Scientist: The target is a bacterial metal-dependent hydrolase, and its sequence is: MKMEHHIAVSVPVSLSIWALTGSVWYFLMSLALGFLVDADHVLDYVREEKKFDMKDMFVKSYKGDFKKLYLIFHCFEFVPLVWLAGFFTGSFEFSAVFTIAYLSHMVPDQISNNTKPWGYFFFYRMANKFKMRKIFYVPRGGIHKV
The binder is a 70-residue minibinder, and the parent sequence at the outset is: PAEHLSGPEREAYLRREGRAAIVAASLRYLRHFFRYEMGPMPRQKLAVIKADPDASEDDYYFNLGILQAL

Predicted structure:
Amino acid sequence: MKMEHHIAVSVPVSLSIWALTGSVWYFLMSLALGFLVDADHVLDYVREEKKFDMKDMFVKSYKGDFKKLYLIFHCFEFVPLVWLAGFFTGSFEFSAVFTIAYLSHMVPDQISNNTKPWGYFFFYRMANKFKMRKIFYVPRGGIHKV
Amino acid sequence: PAEHLSGPEREAYLRREGRAAIVAASLRYLRHFFRYEMGPMPRQKLAVIKADPDASEDDYYFNLGILQAL
């Protein structure tokens, strides 16, 4: 899903979190979770290409020209982990805000991107050696633009 | 409903109503966004699944169910 669409979702979600909690800090955290999760694409690009070129990065990300994708911020496992941490620290409000904001990024990505059902689970990617073709559906002629 | 409340109680009531209105407006906007602004993306995904030689029939029907839920 494009960054513009993530921002369009993140703003109303973050306003709702602010309205429900009264916290500017939860608002800011929710806003950051709503669109900065895609920063892991930058990390994957720099790792594979050994350079930083914003235009080439966007082109390769849309085409899916990576052999391996680690996507370290796209991990549904963070949800149960944050609730486990909330249980041990007594901070269920933080866990709830994190979950709502994080899923406001992850669920639209799962629906709109060509991801396989388990593709945004870190252990699934690790078991498949982070191969791009195990994470995403790829048509015979290659990935078309999303 | 608020005209008989004291100053502090009236302010608390109005703040609560304002917060609820913000949430309701945000949810209405998000429903519109997912229905009309994202609409083509899940359908395009089904086409990609059909074109993937490694995709199963189960992959297709799973994602069709998601599209129909939207």
């Amino acid at each position: 899903m494009k960054m513009e669409h993530h921002i369009a979702v993140s703003v109303p979600v973050s306003l709702s979190i602010w309205a429900l909690t009264g916290s500017v800090w939860y608002f800011l955290m929710s806003l950051a979770l709503g669109f900065l999760v895609d920063a892991d694409h930058v990390l994957d690009y720099v790792r594979e290409e050994k350079k930083f070129d914003m235009k080439d990065m966007f082109v390769k990300s849309y085409k899916g020209d990576f052999k391996k994708l680690y996507l370290i911020f796209h991990c549904f496992e963070f949800v149960p982990l944050v609730w486990l941490a909330g249980f041990f620290t007594g901070s269920f409000e933080f866990s709830a805000v994190f979950t709502i904001a994080y899923l406001s990024h992850m669920v639209p990505d799962q629906i709109s991107n060509n991801t396989k059902p388990w593709g945004y689970f870190f252990f699934y990617r690790m078991a498949n050696k982070f191969k791009m073709r195990k994470i995403f559906y790829v048509p015979r002629g290659g990935i078309h633009k999303v | 409903p608020a005209e008989h409340l004291s100053g502090p109680e009236r302010e608390a009531y109005l703040r609560r109503e304002g917060r609820a209105a913000i949430v309701a407006a945000s949810l209405r906007y998000l429903r519109h966004f997912f229905r009309y602004e994202m609409g083509p993306m899940p359908r395009q995904k089904l086409a990609v699944i059909k074109a993937d030689p490694d995709a199963s029939e189960d992959d297709y029907y799973f994602n069709l169910g998601i599209l129909q839920a939207l």

Colleague: Every structure and every binding effect we discuss is a computed prediction; none has been measured.

Scientist: Start with p.Pro42Phe. Pro42 is in the binder's helix 1 and packs against the target's Ile111. Is this variant worth synthesizing if my goal is tighter predicted binding?

Colleague: Yes, likely worth it: binding is predicted to be better, so Phe42 joins the parent sequence. Phe42 still packs on the target's Ile111, and the binder's Met38 now reaches Ile111 and Ser112. Proline fits poorly inside a helix, so removing it may be part of the gain.

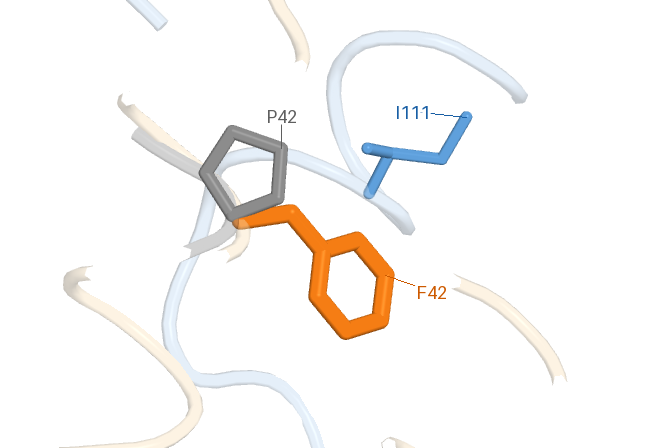
Close-up of p.Pro42Phe, with the old side chain in gray, the new one in orange and the target's Ile111 in blue. Dashes in these pictures mark polar contacts in a single prediction; the discussion ignores those that don't recur across predictions.

Scientist: Next, p.Asp52Thr. Asp52 sits in the loop after helix 1, packing on the target's Tyr137 and Val138 and hydrogen-bonding to the backbone of Val138. Would this mutation hurt how the binder sticks to the target?

Colleague: Yes, it's predicted to hurt, so Asp52 stays. Thr52 keeps only the packing on Tyr137. Nearby, the binder's Ala51 loses its backbone-to-backbone hydrogen bond with the target's Arg140. The lost bond to Val138 probably contributes, since threonine has no charge and a shorter reach.

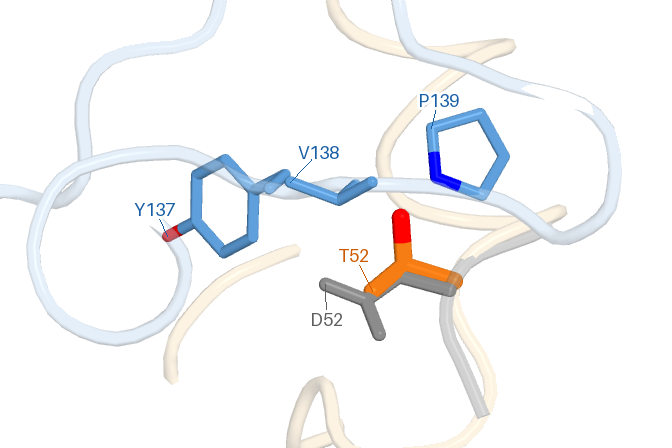
Close-up of p.Asp52Thr with the target's Tyr137, Val138 and Pro139.

Scientist: Now a double variant in helix 1, p.Met38Ile with p.Lys45Gln. Met38 packs on the target's Met1, Pro108, Ile111 and Ser112. Lys45 hydrogen-bonds to the backbone of Gln110, Asn113 and Thr115, and packs on Asn113, Asn114 and Tyr137. After both mutations, does the binder bind the target more or less avidly?

Colleague: Far less avidly, it seems, and the parent sequence is unchanged. The model can't settle on a reliable way of docking this variant, so there are no new contacts to read. Glutamine is shorter than lysine and uncharged, which may cost some of those backbone bonds, but the pair doesn't show which mutation does the damage.

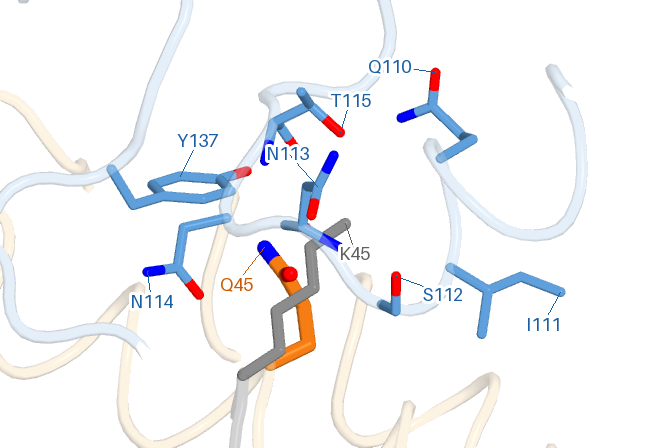
Close-up of p.Lys45Gln, laid onto the earlier design's pose, with the target's Gln110, Ile111, Ser112, Asn113, Asn114, Thr115 and Tyr137.

Scientist: Then p.Phe33Met with p.Asp52Asn. Phe33, in helix 1, packs on the target's His5 and Val9; Asp52 has the Tyr137 and Val138 contacts we covered. Is the variant worth synthesizing if my goal is tighter predicted binding?

Colleague: No, it's predicted to bind much worse, and neither mutation is kept. Again the predicted complex is too uncertain to give contacts. Losing the aromatic ring at 33 or the charge at 52 could matter, but the two can't be separated here.

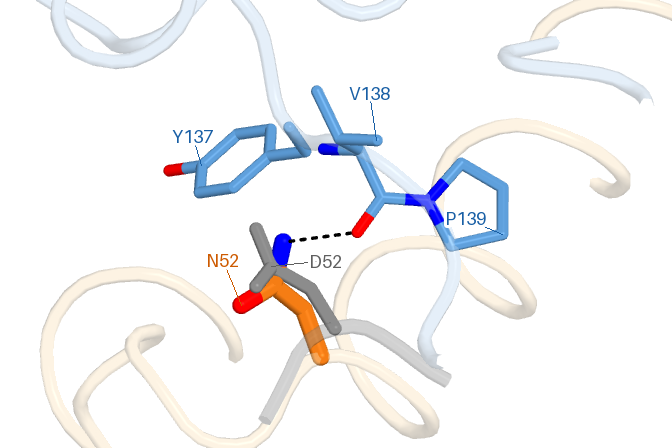
Close-up of p.Asp52Asn with the target's Tyr137, Val138 and Pro139.

Scientist: Another loop pair: p.Asp52Ala with p.Asp54Asn. Asp54 forms a salt bridge with the target's Arg133, and Asp52 is as before. Would these mutations hurt how the binder sticks to the target?

Colleague: No, likely no real effect, so the parent sequence stands. Ala52 keeps only packing on Tyr137. Asn54 gives up the salt bridge, but its side chain hydrogen-bonds to the backbone of Arg133, Phe136 and Val138, and its own backbone bonds to Lys116. Those new bonds may offset what is lost.

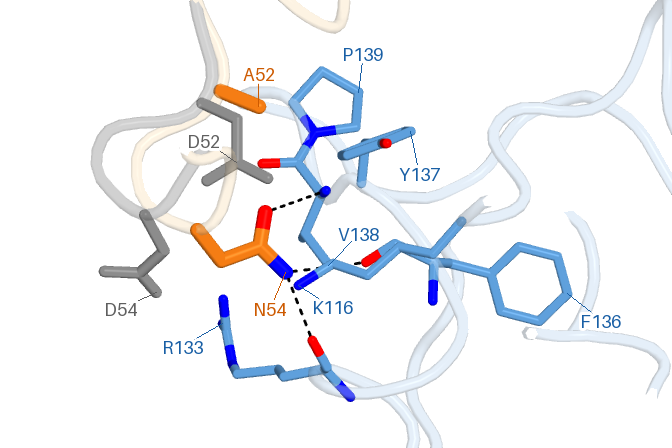
Close-up of p.Asp54Asn and p.Asp52Ala with the target's Lys116, Arg133, Phe136, Tyr137, Val138 and Pro139.

Scientist: Back to position 42, with p.Phe42Gly. Phe42 packs on the target's Ile111. After this mutation, does the binder bind the target more or less avidly?

Colleague: More avidly, it seems, and Gly42 enters the parent sequence. Gly42 itself hardly meets Ile111, but two helix 2 residues gain contacts: Ile66 on Ile111 and Asp59 on the target's Pro117. Phenylalanine may have been too bulky here, though the contacts don't prove it.

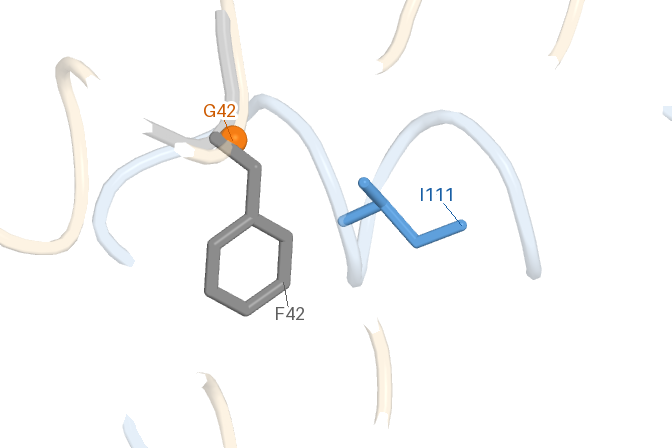
Close-up of p.Phe42Gly with the target's Ile111.

Scientist: Now p.Lys45Arg with p.Leu70Ala. Lys45 still bonds to the backbone of Gln110, Asn113 and Thr115 and packs on Asn113 and Asn114. Leu70, at the binder's C-terminal end, packs on Ile111. Is the variant worth synthesizing if my goal is tighter predicted binding?

Colleague: No, much worse binding is predicted, so Lys45 and Leu70 remain. No trustworthy pose emerges. Arginine keeps the positive charge, so if position 45 is at fault, its larger side-chain end may be what fits badly. The smaller Ala70 could equally be involved.

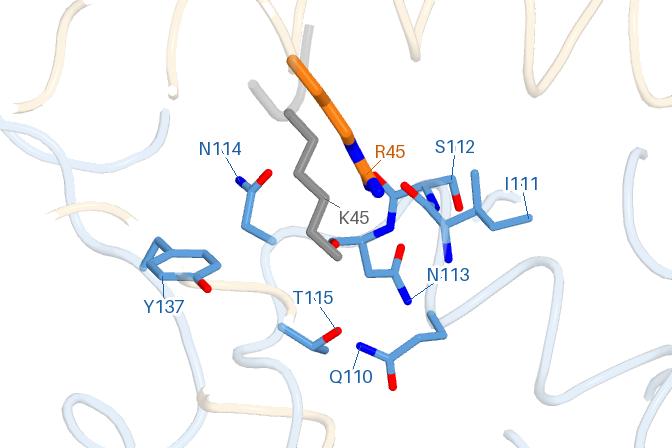
Close-up of p.Lys45Arg, laid onto the earlier design's pose, with the target's Gln110, Ile111, Ser112, Asn113, Asn114, Thr115 and Tyr137.

Scientist: Two more in helix 1, p.Arg19Lys and p.Ala51Gly. Arg19 packs on the target's Ala19. Ala51 packs on Pro139 and shares a backbone-to-backbone hydrogen bond with Arg140. Would these mutations hurt how the binder sticks to the target?

Colleague: No, likely no real effect, and the parent sequence keeps its original residues. Lys19 packs on the target's Trp18 and Ala19. Gly51 loses the Pro139 packing but keeps the bond to Arg140. Both changes are mild: one preserves charge, the other removes only a methyl group.

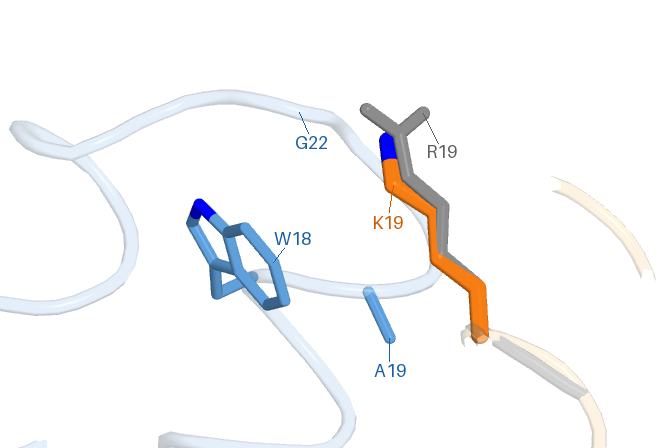
Close-up of p.Arg19Lys with the target's Trp18, Ala19 and Gly22.

Scientist: What about p.Leu30Pro alone? Leu30 is well inside helix 1 and packs on the target's Val9, Pro12 and Val13. After the mutation, does the binder bind the target more or less avidly?

Colleague: Far less avidly, it seems, so Leu30 stays. Pro30 touches only Pro12, and the binder's Ser26 loses its hydrogen bonds to Ser16 and to the backbone of Pro12. Proline tends to disrupt helices, which could explain why a neighboring residue suffers too.

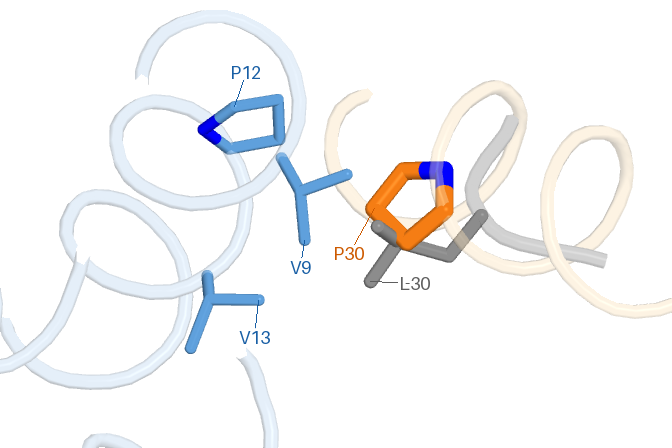
Close-up of p.Leu30Pro with the target's Val9, Pro12 and Val13.

Scientist: Then p.Ser26Asn with p.Leu67Trp. Ser26, in helix 1, makes those two hydrogen bonds and packs on Pro12. Leu67, in helix 2, only grazes Ile111. Is the variant worth synthesizing if my goal is tighter predicted binding?

Colleague: No, it's predicted to bind worse, and neither mutation is carried forward. Asn26 packs on Pro12 but makes neither hydrogen bond, and Trp67 finds no lasting contact with the target. Asparagine may be too large for the serine's place, but Trp67 may share the blame.

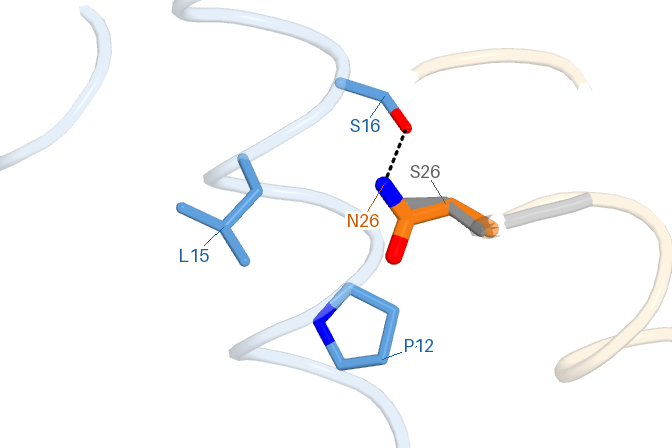
Close-up of p.Ser26Asn with the target's Pro12, Leu15 and Ser16.

Scientist: Next, p.Ile49Lys by itself. Ile49 is near the end of helix 1 and packs on the target's Tyr137. Would this mutation hurt how the binder sticks to the target?

Colleague: Yes, it's predicted to hurt badly, so Ile49 stays. The model no longer gives a dependable pose. A likely reason is that a charged lysine is a poor replacement for a greasy side chain packed on an aromatic ring.

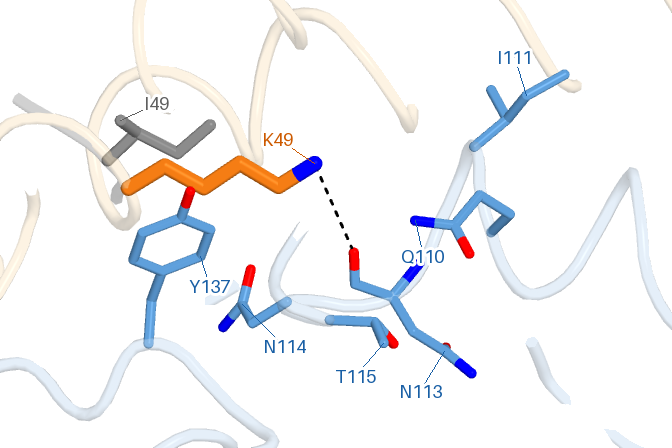
Close-up of p.Ile49Lys with the target's Gln110, Ile111, Asn113, Asn114, Thr115 and Tyr137.

Scientist: Now p.Lys45Arg with a new partner, p.Ala55Leu. Lys45 has its usual backbone bonds and asparagine packing; Ala55, in the loop between the helices, packs on Tyr137. After both mutations, does the binder bind the target more or less avidly?

Colleague: Far less avidly, it seems, and the parent sequence is untouched. The docking is again too uncertain to read. Arg45 has now appeared in two pairs predicted to be much weaker, which raises suspicion about it, but the bulkier Leu55 might also crowd Tyr137.

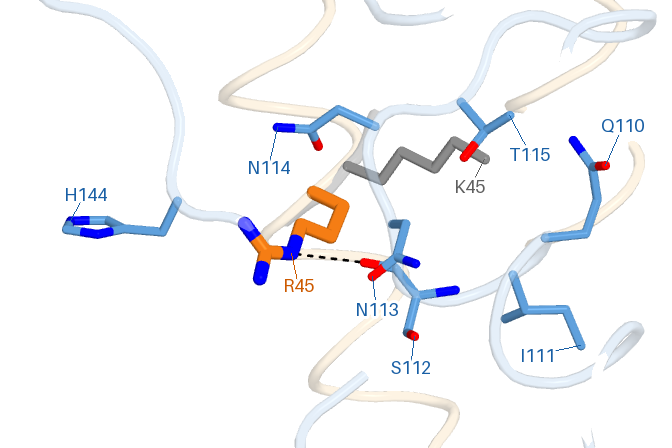
Close-up of p.Lys45Arg with the target's Gln110, Ile111, Ser112, Asn113, Asn114, Thr115 and His144.

Scientist: Another pair, p.Ser26Thr with p.Phe33Asn. Ser26 bonds to Ser16 and the backbone of Pro12, and Phe33 packs on His5 and Val9. Is the variant worth synthesizing if my goal is tighter predicted binding?

Colleague: No, worse binding is predicted, so both original residues stay. Thr26 keeps the bond to Ser16 but loses the one to Pro12. Asn33 makes only faint contact with the target's Ala8 and Val9. Polar asparagine is a weak substitute for an aromatic ring on a greasy surface, though the shares of the two mutations are unknown.

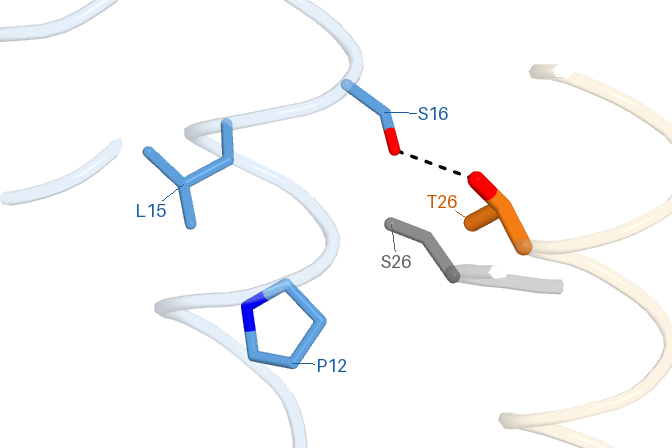
Close-up of p.Ser26Thr with the target's Pro12, Leu15 and Ser16.

Scientist: Position 42 again, in p.Gly42Leu with p.Asn63Tyr. Gly42 hardly meets Ile111, and Asn63, in helix 2, only brushes Tyr137. Would these mutations hurt how the binder sticks to the target?

Colleague: No, they should help, actually, and both enter the parent sequence. Leu42 packs on Ile111. Tyr63 packs on the target's Gln110 and Pro117, and hydrogen-bonds to Gln110 and to the backbone of Thr115. Tyrosine can pack and hydrogen-bond at once, which may favor it, but the pair doesn't divide the credit.

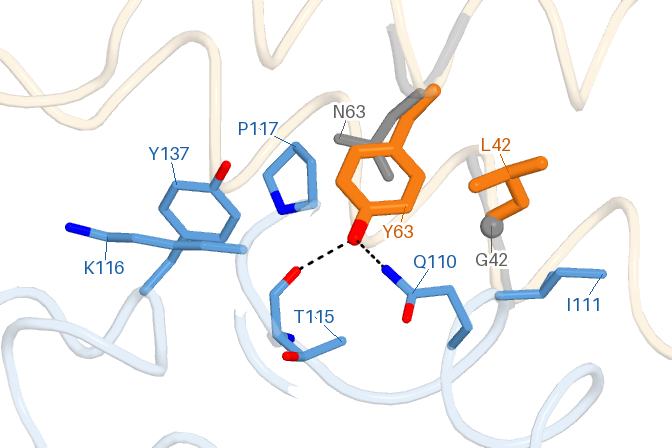
Close-up of p.Asn63Tyr and p.Gly42Leu with the target's Gln110, Ile111, Thr115, Lys116, Pro117 and Tyr137.

Scientist: With Tyr63 in place, consider p.Leu30Phe with p.Tyr63Leu. Leu30 packs on Val9 and Pro12, and Tyr63 has the contacts you just gave. After both mutations, does the binder bind the target more or less avidly?

Colleague: Far less avidly, it seems, so Leu30 and Tyr63 stay. Phe30 packs on Val9 but not Pro12, and Leu63 has no steady hold on the target. Leucine's side chain can't hydrogen-bond, so Tyr63's bonds are gone. How much Phe30 adds to the harm is unclear.

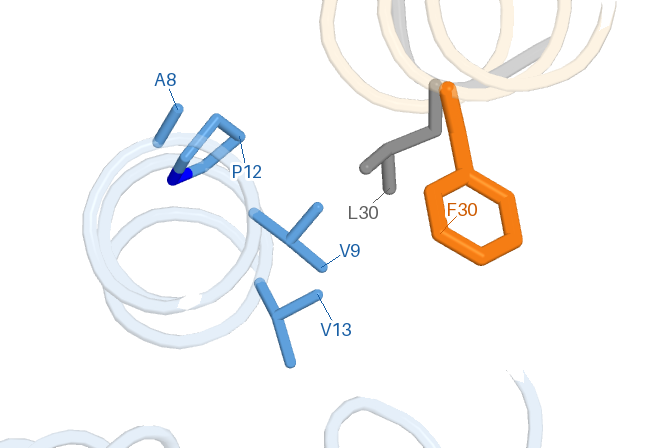
Close-up of p.Leu30Phe with the target's Ala8, Val9, Pro12 and Val13.

Scientist: Now p.Pro1Gln, at the binder's N-terminus, with p.Leu27Ile in helix 1. Neither original residue has a steady contact with the target. Is the variant worth synthesizing if my goal is tighter predicted binding?

Colleague: Yes, likely worth it: predicted binding improves, and both mutations join the parent sequence. Yet Gln1 and Ile27 don't touch the target steadily either, so the contacts leave the gain unexplained.

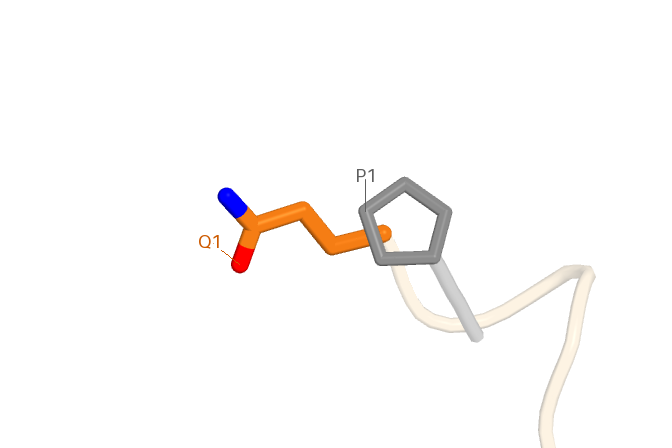
Close-up of p.Pro1Gln, with no target residue close enough to be drawn.

Scientist: Then p.Met41Gln with p.Asp52Thr. Met41, in helix 1, packs on the target's His5 and Ser112. In this parent, Asp52 has only a slight contact with Tyr137. Would these mutations hurt how the binder sticks to the target?

Colleague: No, likely no real effect, so the parent sequence stays as it is. Gln41 hydrogen-bonds to His5 and Ser112 and packs on Ser112, while Thr52 packs on Tyr137. Polar glutamine suits these polar neighbors, which may make up for the lost methionine. Asp52 also has less to lose here than it did when Thr52 was tried alone.

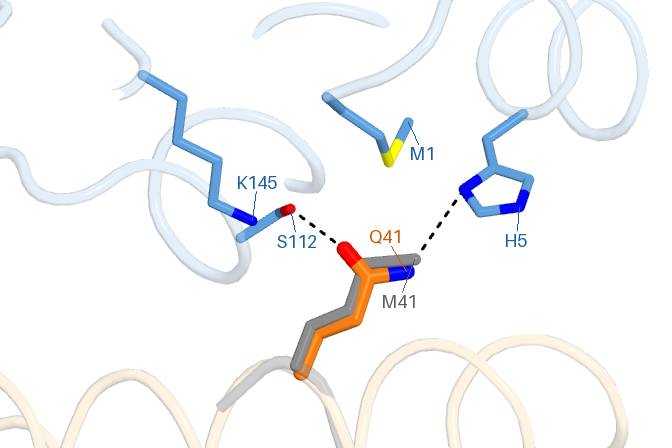
Close-up of p.Met41Gln with the target's Met1, His5, Ser112 and Lys145.

Scientist: What if p.Met41Gln comes with p.Met38Trp instead? Met38 packs on the target's Met1, Pro108 and Ile111. After both mutations, does the binder bind the target more or less avidly?

Colleague: Less avidly, it seems, and both methionines remain. Trp38 packs on Val107, Pro108 and Ile111 but leaves Met1, and Gln41 packs only on Ser112. The binder's Lys45 also loses its packing on Asn113 and Asn114. Tryptophan's bulk may be the problem, since Gln41 was tolerated in the previous pair, but that isn't proof.

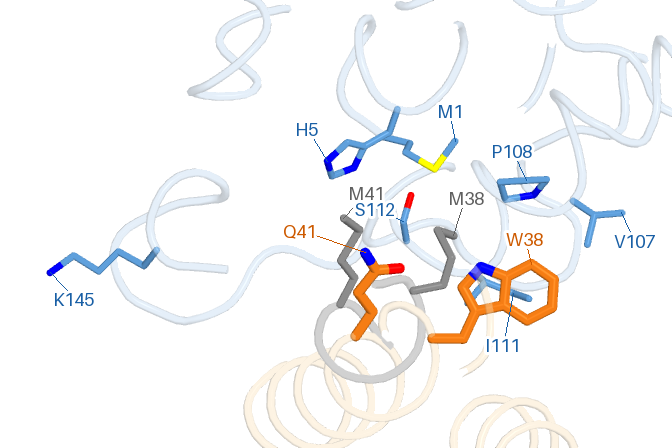
Close-up of p.Met38Trp and p.Met41Gln with the target's Met1, His5, Val107, Pro108, Ile111, Ser112 and Lys145.

Scientist: And p.Ile49Ala with p.Tyr63Trp? Ile49 packs on Tyr137; Tyr63 packs on Gln110 and Pro117 and bonds to Gln110 and the backbone of Thr115. Is the variant worth synthesizing if my goal is tighter predicted binding?

Colleague: No, it's predicted to bind worse, so neither is kept. Ala49 still packs on Tyr137. Trp63 packs on Gln110, Pro117 and Tyr137 and bonds to Tyr137, but loses both of tyrosine's hydrogen bonds. That loss, or the smaller side chain at 49, could be responsible.

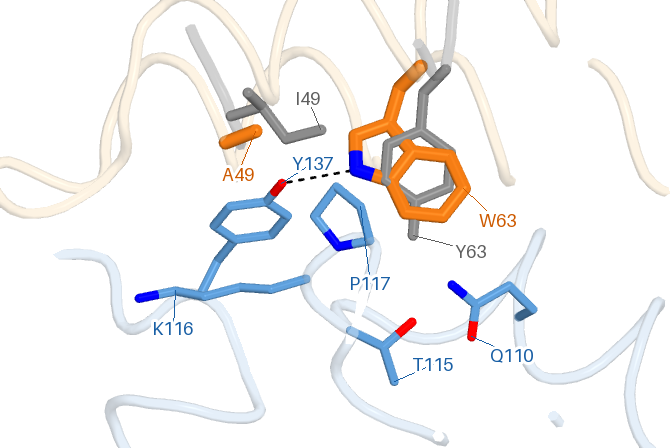
Close-up of p.Tyr63Trp and p.Ile49Ala with the target's Gln110, Thr115, Lys116, Pro117 and Tyr137.

Scientist: So which sequence comes out best?

Colleague: The parent sequence as it now stands, with Gln1, Ile27, Leu42 and Tyr63, is predicted to bind far better than the starting one: QAEHLSGPEREAYLRREGRAAIVAASIRYLRHFFRYEMGPMLRQKLAVIKADPDASEDDYYFYLGILQAL

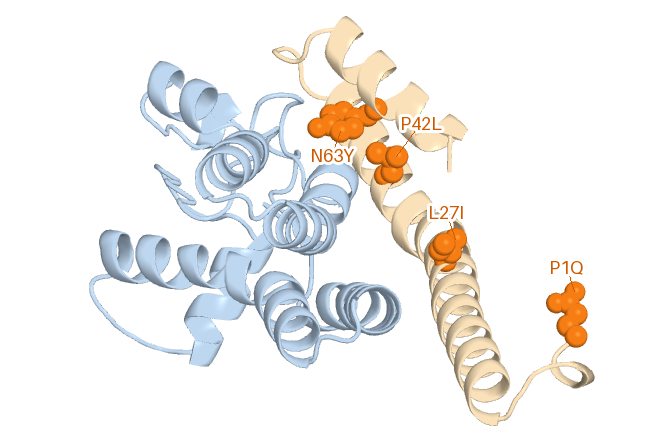
The whole final complex, with the target in pale blue, the binder in pale orange and the side chains that differ from the start as orange spheres.

Scientist: What, then, does this target want from a binder?

Colleague: The predictions favor a mostly greasy helix 1 with a few well-placed polar groups. Leu30 and Phe33 cover the target's first helix around Val9, and Ser26 adds hydrogen bonds at Pro12 and Ser16. Proline at 30 is clearly disfavored; the replacements at 26 and 33 also look unfavorable, but were only tried in pairs.

Farther along, Met38 and a modest greasy residue at 42 suit the area around Ile111. Glycine at 42 is predicted to beat phenylalanine, and leucine did well alongside Tyr63. Lysine looks best at 45, facing the backbone of Gln110, Asn113 and Thr115, although its replacements always came with a partner. Position 49 should stay greasy against Tyr137, and lysine there is strongly disfavored.

In helix 2, tyrosine at 63 looks best, both packing and hydrogen-bonding near Gln110, Thr115 and Pro117. Positions 19, 41 and 51 seem more forgiving of mild changes. Position 52 depends on context: threonine is predicted to hurt while Asp52 holds Val138, but not in a later pair made after that bond was gone.